Q: How can a small helical binder grip a site where greasy side chains sit among charges and exposed loop backbone? The target is a late embryogenesis abundant protein from Desulfurobacteriaceae.

Target: MKKLLKLLLPLVLVVSCTYELSIPESKLESYVCKEFPKKSEIFLSKVIVKNPDLKLLGNNKGELSFYLEVVPPLGKEIDAKVDAIGTFQFDSKTKTLYLVDLKPKDVVLNGKKFESDLVNKTVNFIIRDVLKGIPVYKIEGKKAKLVKGIEIKRGKLVVKLGI

Starting minibinder: MEEEEERLEKELKKLKEFIDMLKDLLAEEFEEYKKLKKKLEEAKRKGESEEVIEELKKKLKKFKEEFIIIAMLYIQFSKQYKEFKKRRKEKQ

A model of the two together, with the target as the first chain:
Amino acid sequence: MKKLLKLLLPLVLVVSCTYELSIPESKLESYVCKEFPKKSEIFLSKVIVKNPDLKLLGNNKGELSFYLEVVPPLGKEIDAKVDAIGTFQFDSKTKTLYLVDLKPKDVVLNGKKFESDLVNKTVNFIIRDVLKGIPVYKIEGKKAKLVKGIEIKRGKLVVKLGI
Amino acid sequence: MEEEEERLEKELKKLKEFIDMLKDLLAEEFEEYKKLKKKLEEAKRKGESEEVIEELKKKLKKFKEEFIIIAMLYIQFSKQYKEFKKRRKEKQ
């Protein structure tokens, strides 16, 4: 009797309520890494964005850290490490979560760290089209039809599923 | 071949937009530099503490470092733009 009840309790909870699927930050980061390196030709220069590191900050915010190389045909290469903050948007048609509106917060350029608007706006102009919208997770299978909402918590993605 | 010339023209246009953006940013930052320098001179005249004066000096130093870096990028990409415009003219 008690053994049967223990088996029924999990089943009843699944049927009777909104289910939450928690996806760790590391899984989103693995998904993001498949999009990199991103290579483009901008300003007659090769632009390479590589080695992404994703952090889920909560409150619909994410931090993407990456290396930026700008290789002009004439002049010196620009090498930067960039920490940028963006927000998430879920596309209900493709069931894909995107990190969008990335804005540089911190830039290490030539070994010096900058937190100024001058450097951040310059870097933003370089990266805005290369990093326009980055897929960070796709919900697949039958559960994709059940998505009721998305919540970004610190260190994890919570997908709310409803029957 | 005509697609290559169209691509080069688009890239030169984008490069010009970048240069113009850098020029505008540098002009705005130069105005902010003047304000910060005036603030430091006023703090010295008013006899503000050494701590306040040193903080303003540190802000000025950081500002100069940032300005120089972006100014050097402006110069580098401006030279690139002029060189590629010149190369296009010589081929025509």

A: It has to cover the oily patches without burying polar groups unpartnered. All structures and outcomes here are computed, not measured. Replacements are always in the binder, and each round builds on the best design so far.

Q: Round one is E11F/E65R. Glu11 hydrogen-bonds to the backbone of target Phe43 and Leu44, while Glu65 grazes target Lys112. What happens?

A: Predicted binding is greatly reduced, and no reliable complex emerges. Phenylalanine cannot make those hydrogen bonds, a plausible cause.

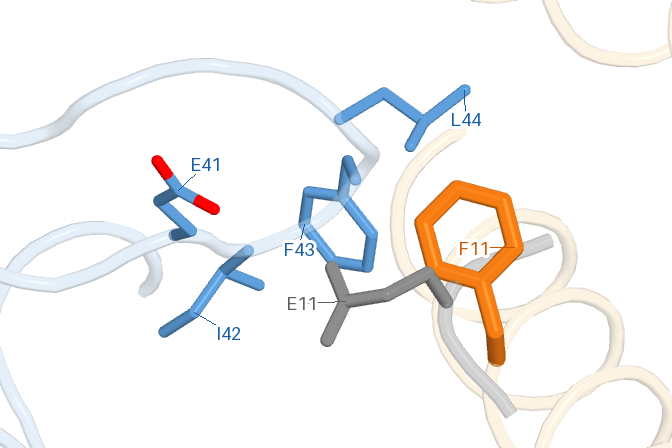
E11F beside target Glu41 to Leu44, with the old side chain gray, the new one orange and target residues blue. These views use one predicted model apiece and draw its polar contacts as dashes; only those that persist from model to model count as bonds in the text.

Q: What about L25Y/R87W? Leu25 rests on target Leu118 and Lys121; Arg87 brushes target Leu74.

A: The predicted effect is strongly negative. Tyr25 keeps the same partners, Trp87 finds no lasting one, and contacts with target Leu44 and Pro73 thin out. The extra bulk may shift the binder.

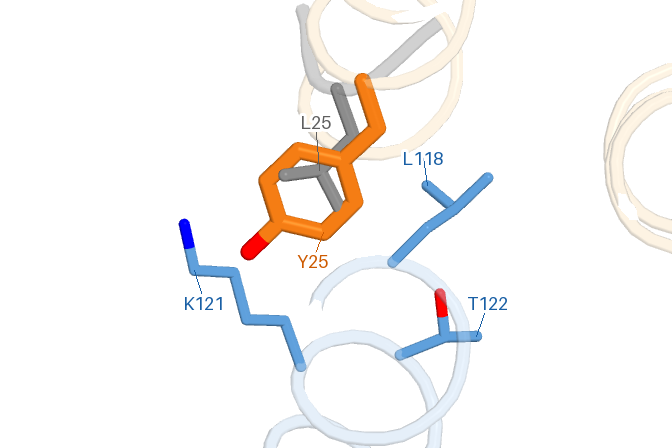
L25Y with target Leu118, Lys121 and Thr122.

Q: And L15Q/F18T/E66Y? Leu15 touches target Phe43, Phe18 nestles among target Phe43, Thr122, Phe125 and Ile126, and Glu66 hydrogen-bonds to target Ser116.

A: This is a much poorer predicted binder, with no dependable placement. Stripping hydrocarbon from the Phe43 patch is a likely contributor.

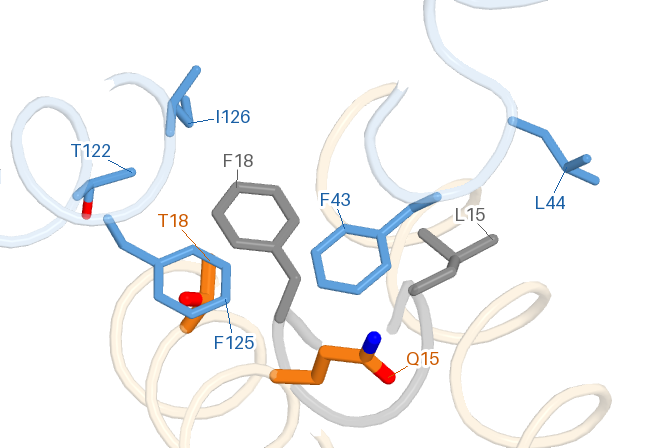
F18T/L15Q with target Phe43, Thr122, Phe125 and Ile126.

Q: In E65R/I69M, Glu65 starts at the fringe of target Lys112, and Ile69 against target Phe114. How does that fare?

A: Predicted binding is essentially unchanged, so neither replacement stays. Arg65 bonds to the backbone of target Lys113, and Met69 adds target Leu109. This tolerance points to E11F as the trouble in round one.

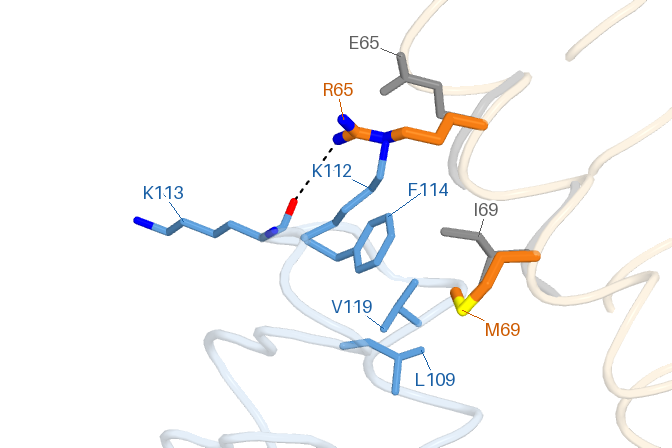
I69M/E65R with target Leu109, Lys113 and Phe114.

Q: What of R7H/E11R? Arg7 forms a salt bridge with target Glu41, and Glu11 holds the neighboring loop backbone.

A: The variant is predicted to bind far more weakly. Arg11 takes over the salt bridge as His7 disengages, but position 11 loses its backbone bonds. Merely relocating the charge pair apparently cannot compensate.

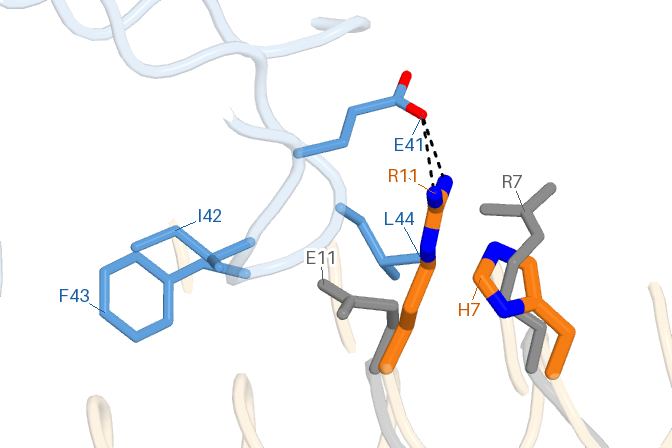
E11R/R7H with target Glu41 to Leu44.

Q: Next is Q76L/F84Y. Gln76 hydrogen-bonds to the backbone of target Lys76, and Phe84 covers target Leu44, Pro73 and Leu74.

A: Predicted binding is sharply reduced. Leu76 meets target Pro72 but cannot hydrogen-bond, and Tyr84 leaves Leu74. Either loss could matter.

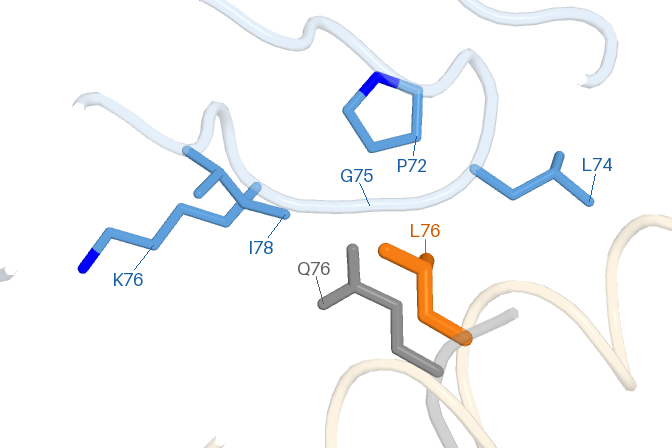
Q76L with target Pro72, Gly75 and Lys76.

Q: How about R7V/L15S/F18V? Arg7 pairs with target Glu41, while Leu15 and Phe18 share target Phe43.

A: The predicted effect is heavily negative, leaving the binder's position uncertain. Smaller side chains probably leave Phe43 poorly covered, and valine cannot form the salt bridge.

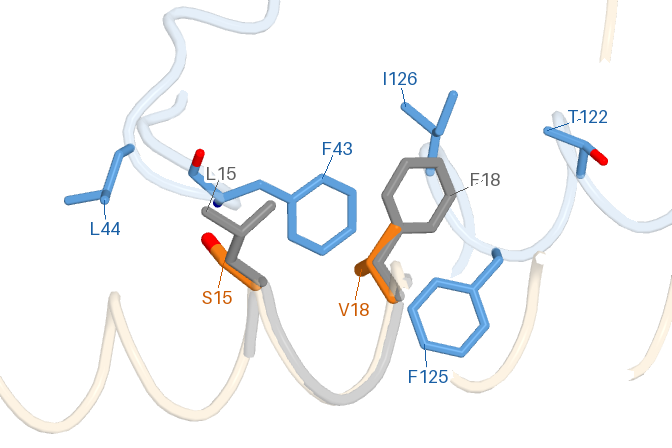
F18V/L15S overlaid on the earlier pose, with target Phe43, Phe125 and Ile126.

Q: E11F/I69F replaces the glutamate at the target's Phe43 loop and the isoleucine on target Phe114. What follows?

A: It is a far poorer predicted binder, without a trustworthy pose. The recurrence with E11F suggests that this loop needs a polar partner.

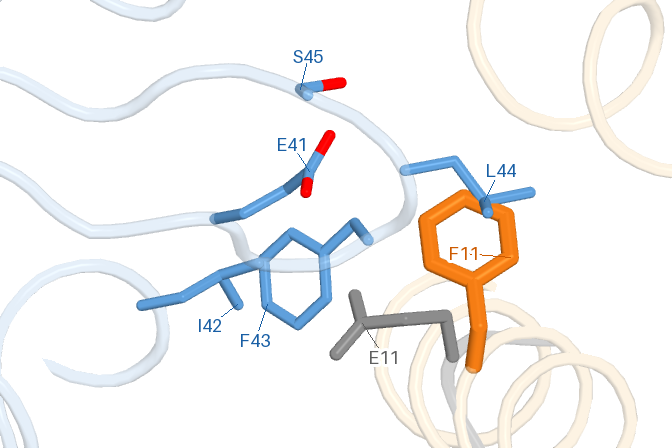
E11F overlaid on the earlier pose, with target Glu41 to Ser45.

Q: And E66D/Q76R? Glu66 bonds to target Ser116, and Gln76 to the backbone of target Lys76.

A: Predicted binding is substantially reduced. Both hydrogen bonds vanish: Asp66 retains only target Phe114, and Arg76 skims target Lys76 and Ile78. Aspartate may be too short, and arginine unwelcome near lysine.

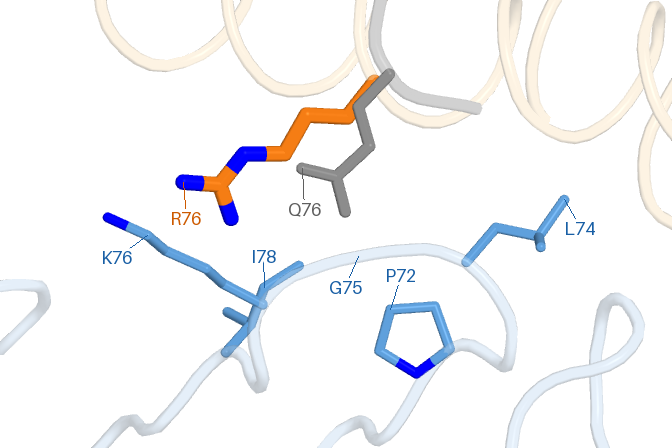
Q76R with target Gly75, Lys76 and Ile78.

Q: What does L8I/E11I/K14V do? Leu8 touches target Leu44, Glu11 bonds to that loop, and Lys14 lies on target Phe43 while pairing with target Asp129.

A: The design is predicted to bind much more weakly. Ile8 loses contact, Ile11 keeps only Leu44, and Val14 only Phe43. A new salt bridge from binder Glu17 to target Arg128 seemingly cannot offset the lost polar bonds.

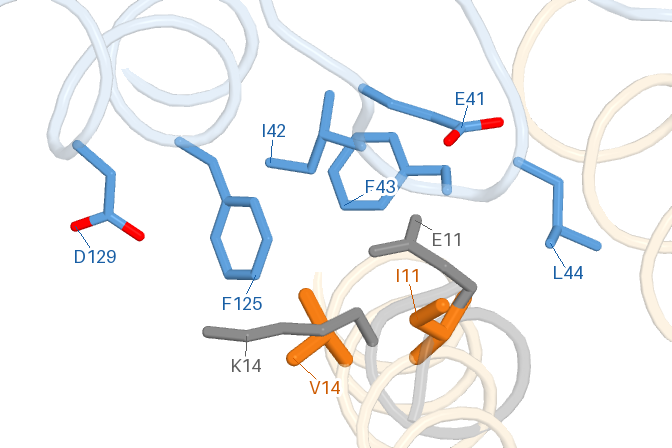
E11I/K14V with target Phe43, Leu44 and Asp129.

Q: Now M21F/Q80I. Met21 touches target Phe125; Gln80 meets target Pro73 and bonds to the backbone of target Phe43.

A: Predicted binding is improved, making this the best design so far. Phe21 spreads across target Lys121, Thr122 and Phe125, while Ile80 sits against target Pro73 and Leu74. Broader nonpolar packing probably outweighs the lost hydrogen bond, though the credit cannot be divided.

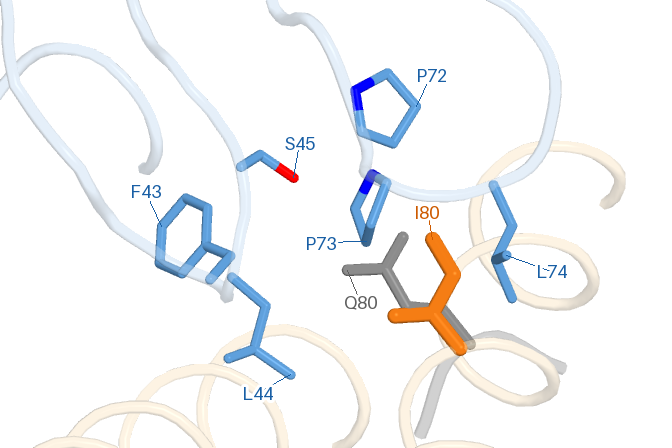
Q80I with target Phe43, Pro73 and Leu74.

Q: What about L15I/Q76T? Leu15 now touches target Phe43 and Leu44, and Gln76 still bonds to target Lys76.

A: The predicted effect is negative. Ile15 keeps both partners, but Thr76 only brushes target Leu74, and binder Arg7 loses its salt bridge. Threonine may lack the reach for Lys76's backbone.

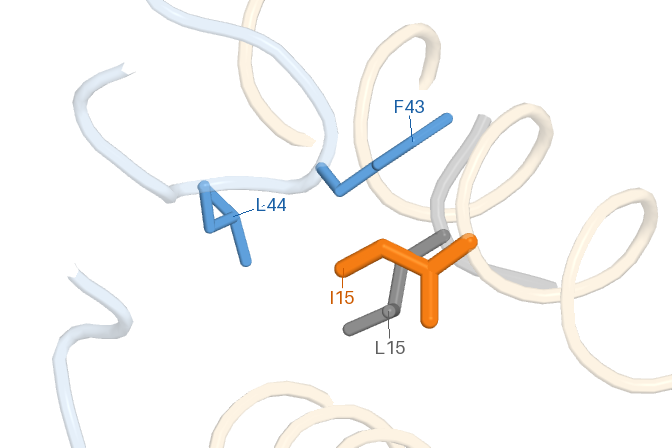
L15I with target Phe43 and Leu44.

Q: And K14W/R87Y? Lys14 contacts target Phe43 and Asp129, while Arg87 lies at the edge of target Leu74.

A: Predicted binding is drastically reduced, and no convincing arrangement appears. Crowding by the large rings is possible, but there are no contacts to confirm it.

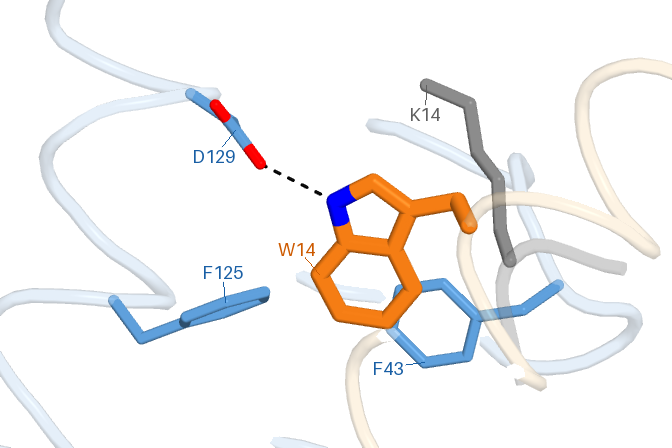
K14W with target Phe43, Phe125 and Asp129.

Q: How does E11Q/L15T fare? Both Glu11 and Leu15 engage target Phe43 and Leu44, the glutamate through backbone hydrogen bonds.

A: It is predicted to bind more tightly and becomes the best design so far. Gln11 keeps those bonds and adds the backbone of target Glu41, while Thr15 preserves leucine's contacts. An amide both donates and accepts hydrogen bonds, which probably suits this loop beside an acidic residue.

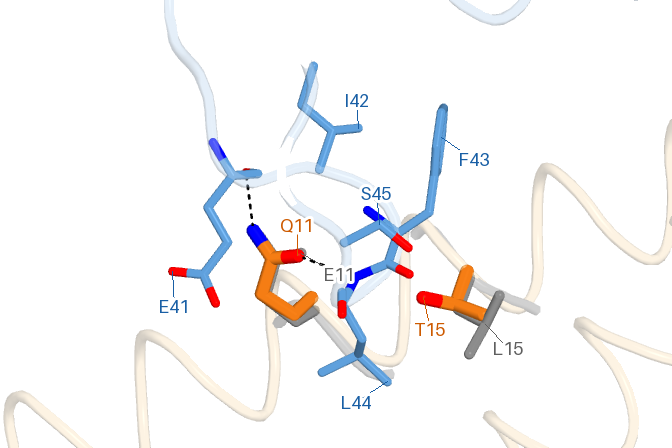
E11Q/L15T with target Glu41 to Ser45.

Q: Next comes K14G/L40Y/F77Y. Lys14 pairs with target Asp129, Leu40 has no consistent target partner, and Phe77 now leans on target Phe43.

A: This is a better predicted binder, and all three replacements carry forward. Tyr77 keeps Phe43 and hydrogen-bonds to target Ser45, while binder Thr15 gains a bond to Phe43's backbone. These may explain the gain. Gly14 gives up the salt bridge, which appears dispensable, and Tyr40 stays off the interface.

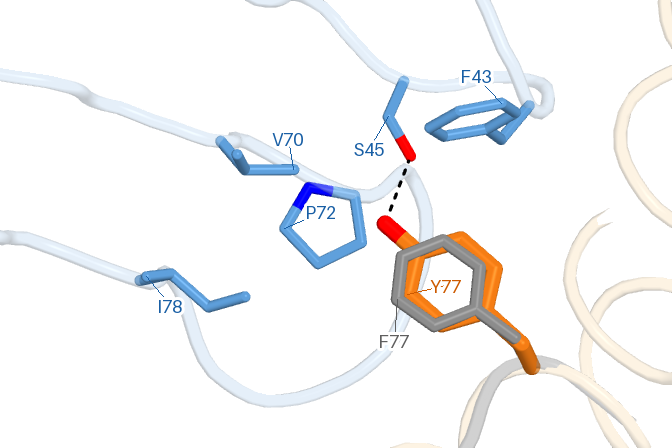
F77Y with target Phe43 and Ser45.

Q: What of Q11L/E66W/Y77S? Gln11 bonds to the target's loop backbone, Glu66 to target Ser116, and Tyr77 to target Ser45.

A: The predicted effect is severely negative, with no credible docking. Disturbing these polar anchors together probably costs too much.

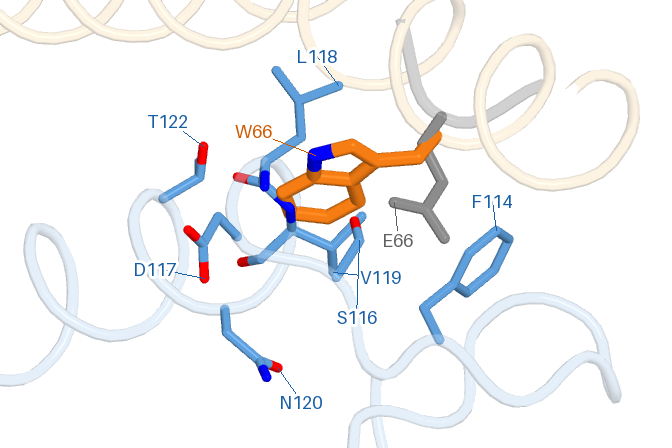
E66W overlaid on the earlier pose, with target Phe114, Ser116 and Leu118.

Q: And E29Q/E66W? Glu29 touches target Leu118 near the like-charged target Asp117. Glu66 bonds to target Ser116 and lies against target Phe114, Leu118 and Val119.

A: Predicted binding is reduced. Gln29 removes the charge repulsion, but Trp66, now along target Phe114 to Ser116, loses the hydrogen bond, Leu118 and Val119. Binder Phe63 and Phe67 also leave Leu118, suggesting that tryptophan unsettles the local packing.

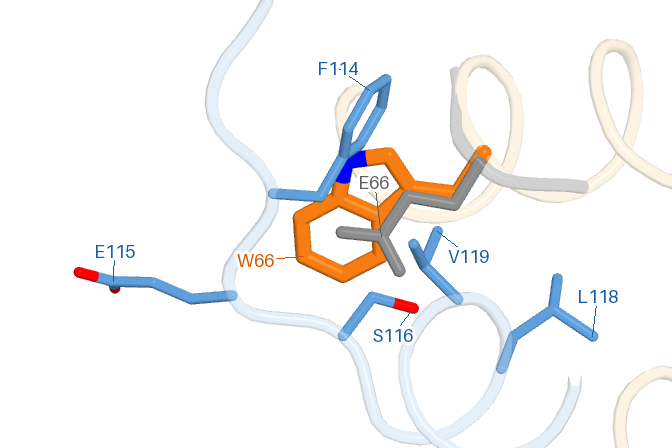
E66W with target Phe114, Ser116, Leu118 and Val119.

Q: Which design is best overall?

A: The one carrying E11Q/K14G/L15T/M21F/L40Y/F77Y/Q80I. It has a confidently modelled interface and is predicted to bind far more tightly than the start.

Final sequence: MEEEEERLEKQLKGTKEFIDFLKDLLAEEFEEYKKLKKKYEEAKRKGESEEVIEELKKKLKKFKEEFIIIAMLYIQYSKIYKEFKKRRKEKQ

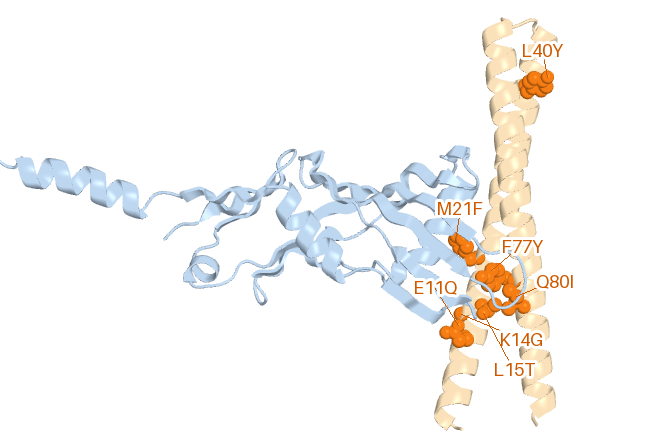
The whole final complex, with the target pale blue, the binder pale orange and the changed side chains as orange spheres.

Q: What does this target want from a binder?

A: The predictions favor nonpolar cover with precisely placed polar groups, although replacements come in sets, so individual roles are inferred. Binder Phe18 and Phe21 supply aromatic cover around target Thr122 and Phe125, with Phe18 also reaching Phe43. Binder Leu25 and Ile70 enclose target Leu118, while binder Ile80 and Phe84 meet target Leu44 and Pro73.

For polar partners, the predictions favor binder Gln11 and Thr15 on the backbone around target Phe43, binder Tyr77 at target Ser45, binder Glu66 at target Ser116, and binder Gln76 at the backbone of target Lys76. Binder Arg7 pairs with target Glu41. They disfavor a hydrophobic residue or arginine at binder position 11, shrinking Phe18, replacing Glu66 or Gln76, and probably large rings at 14, 25 or 87.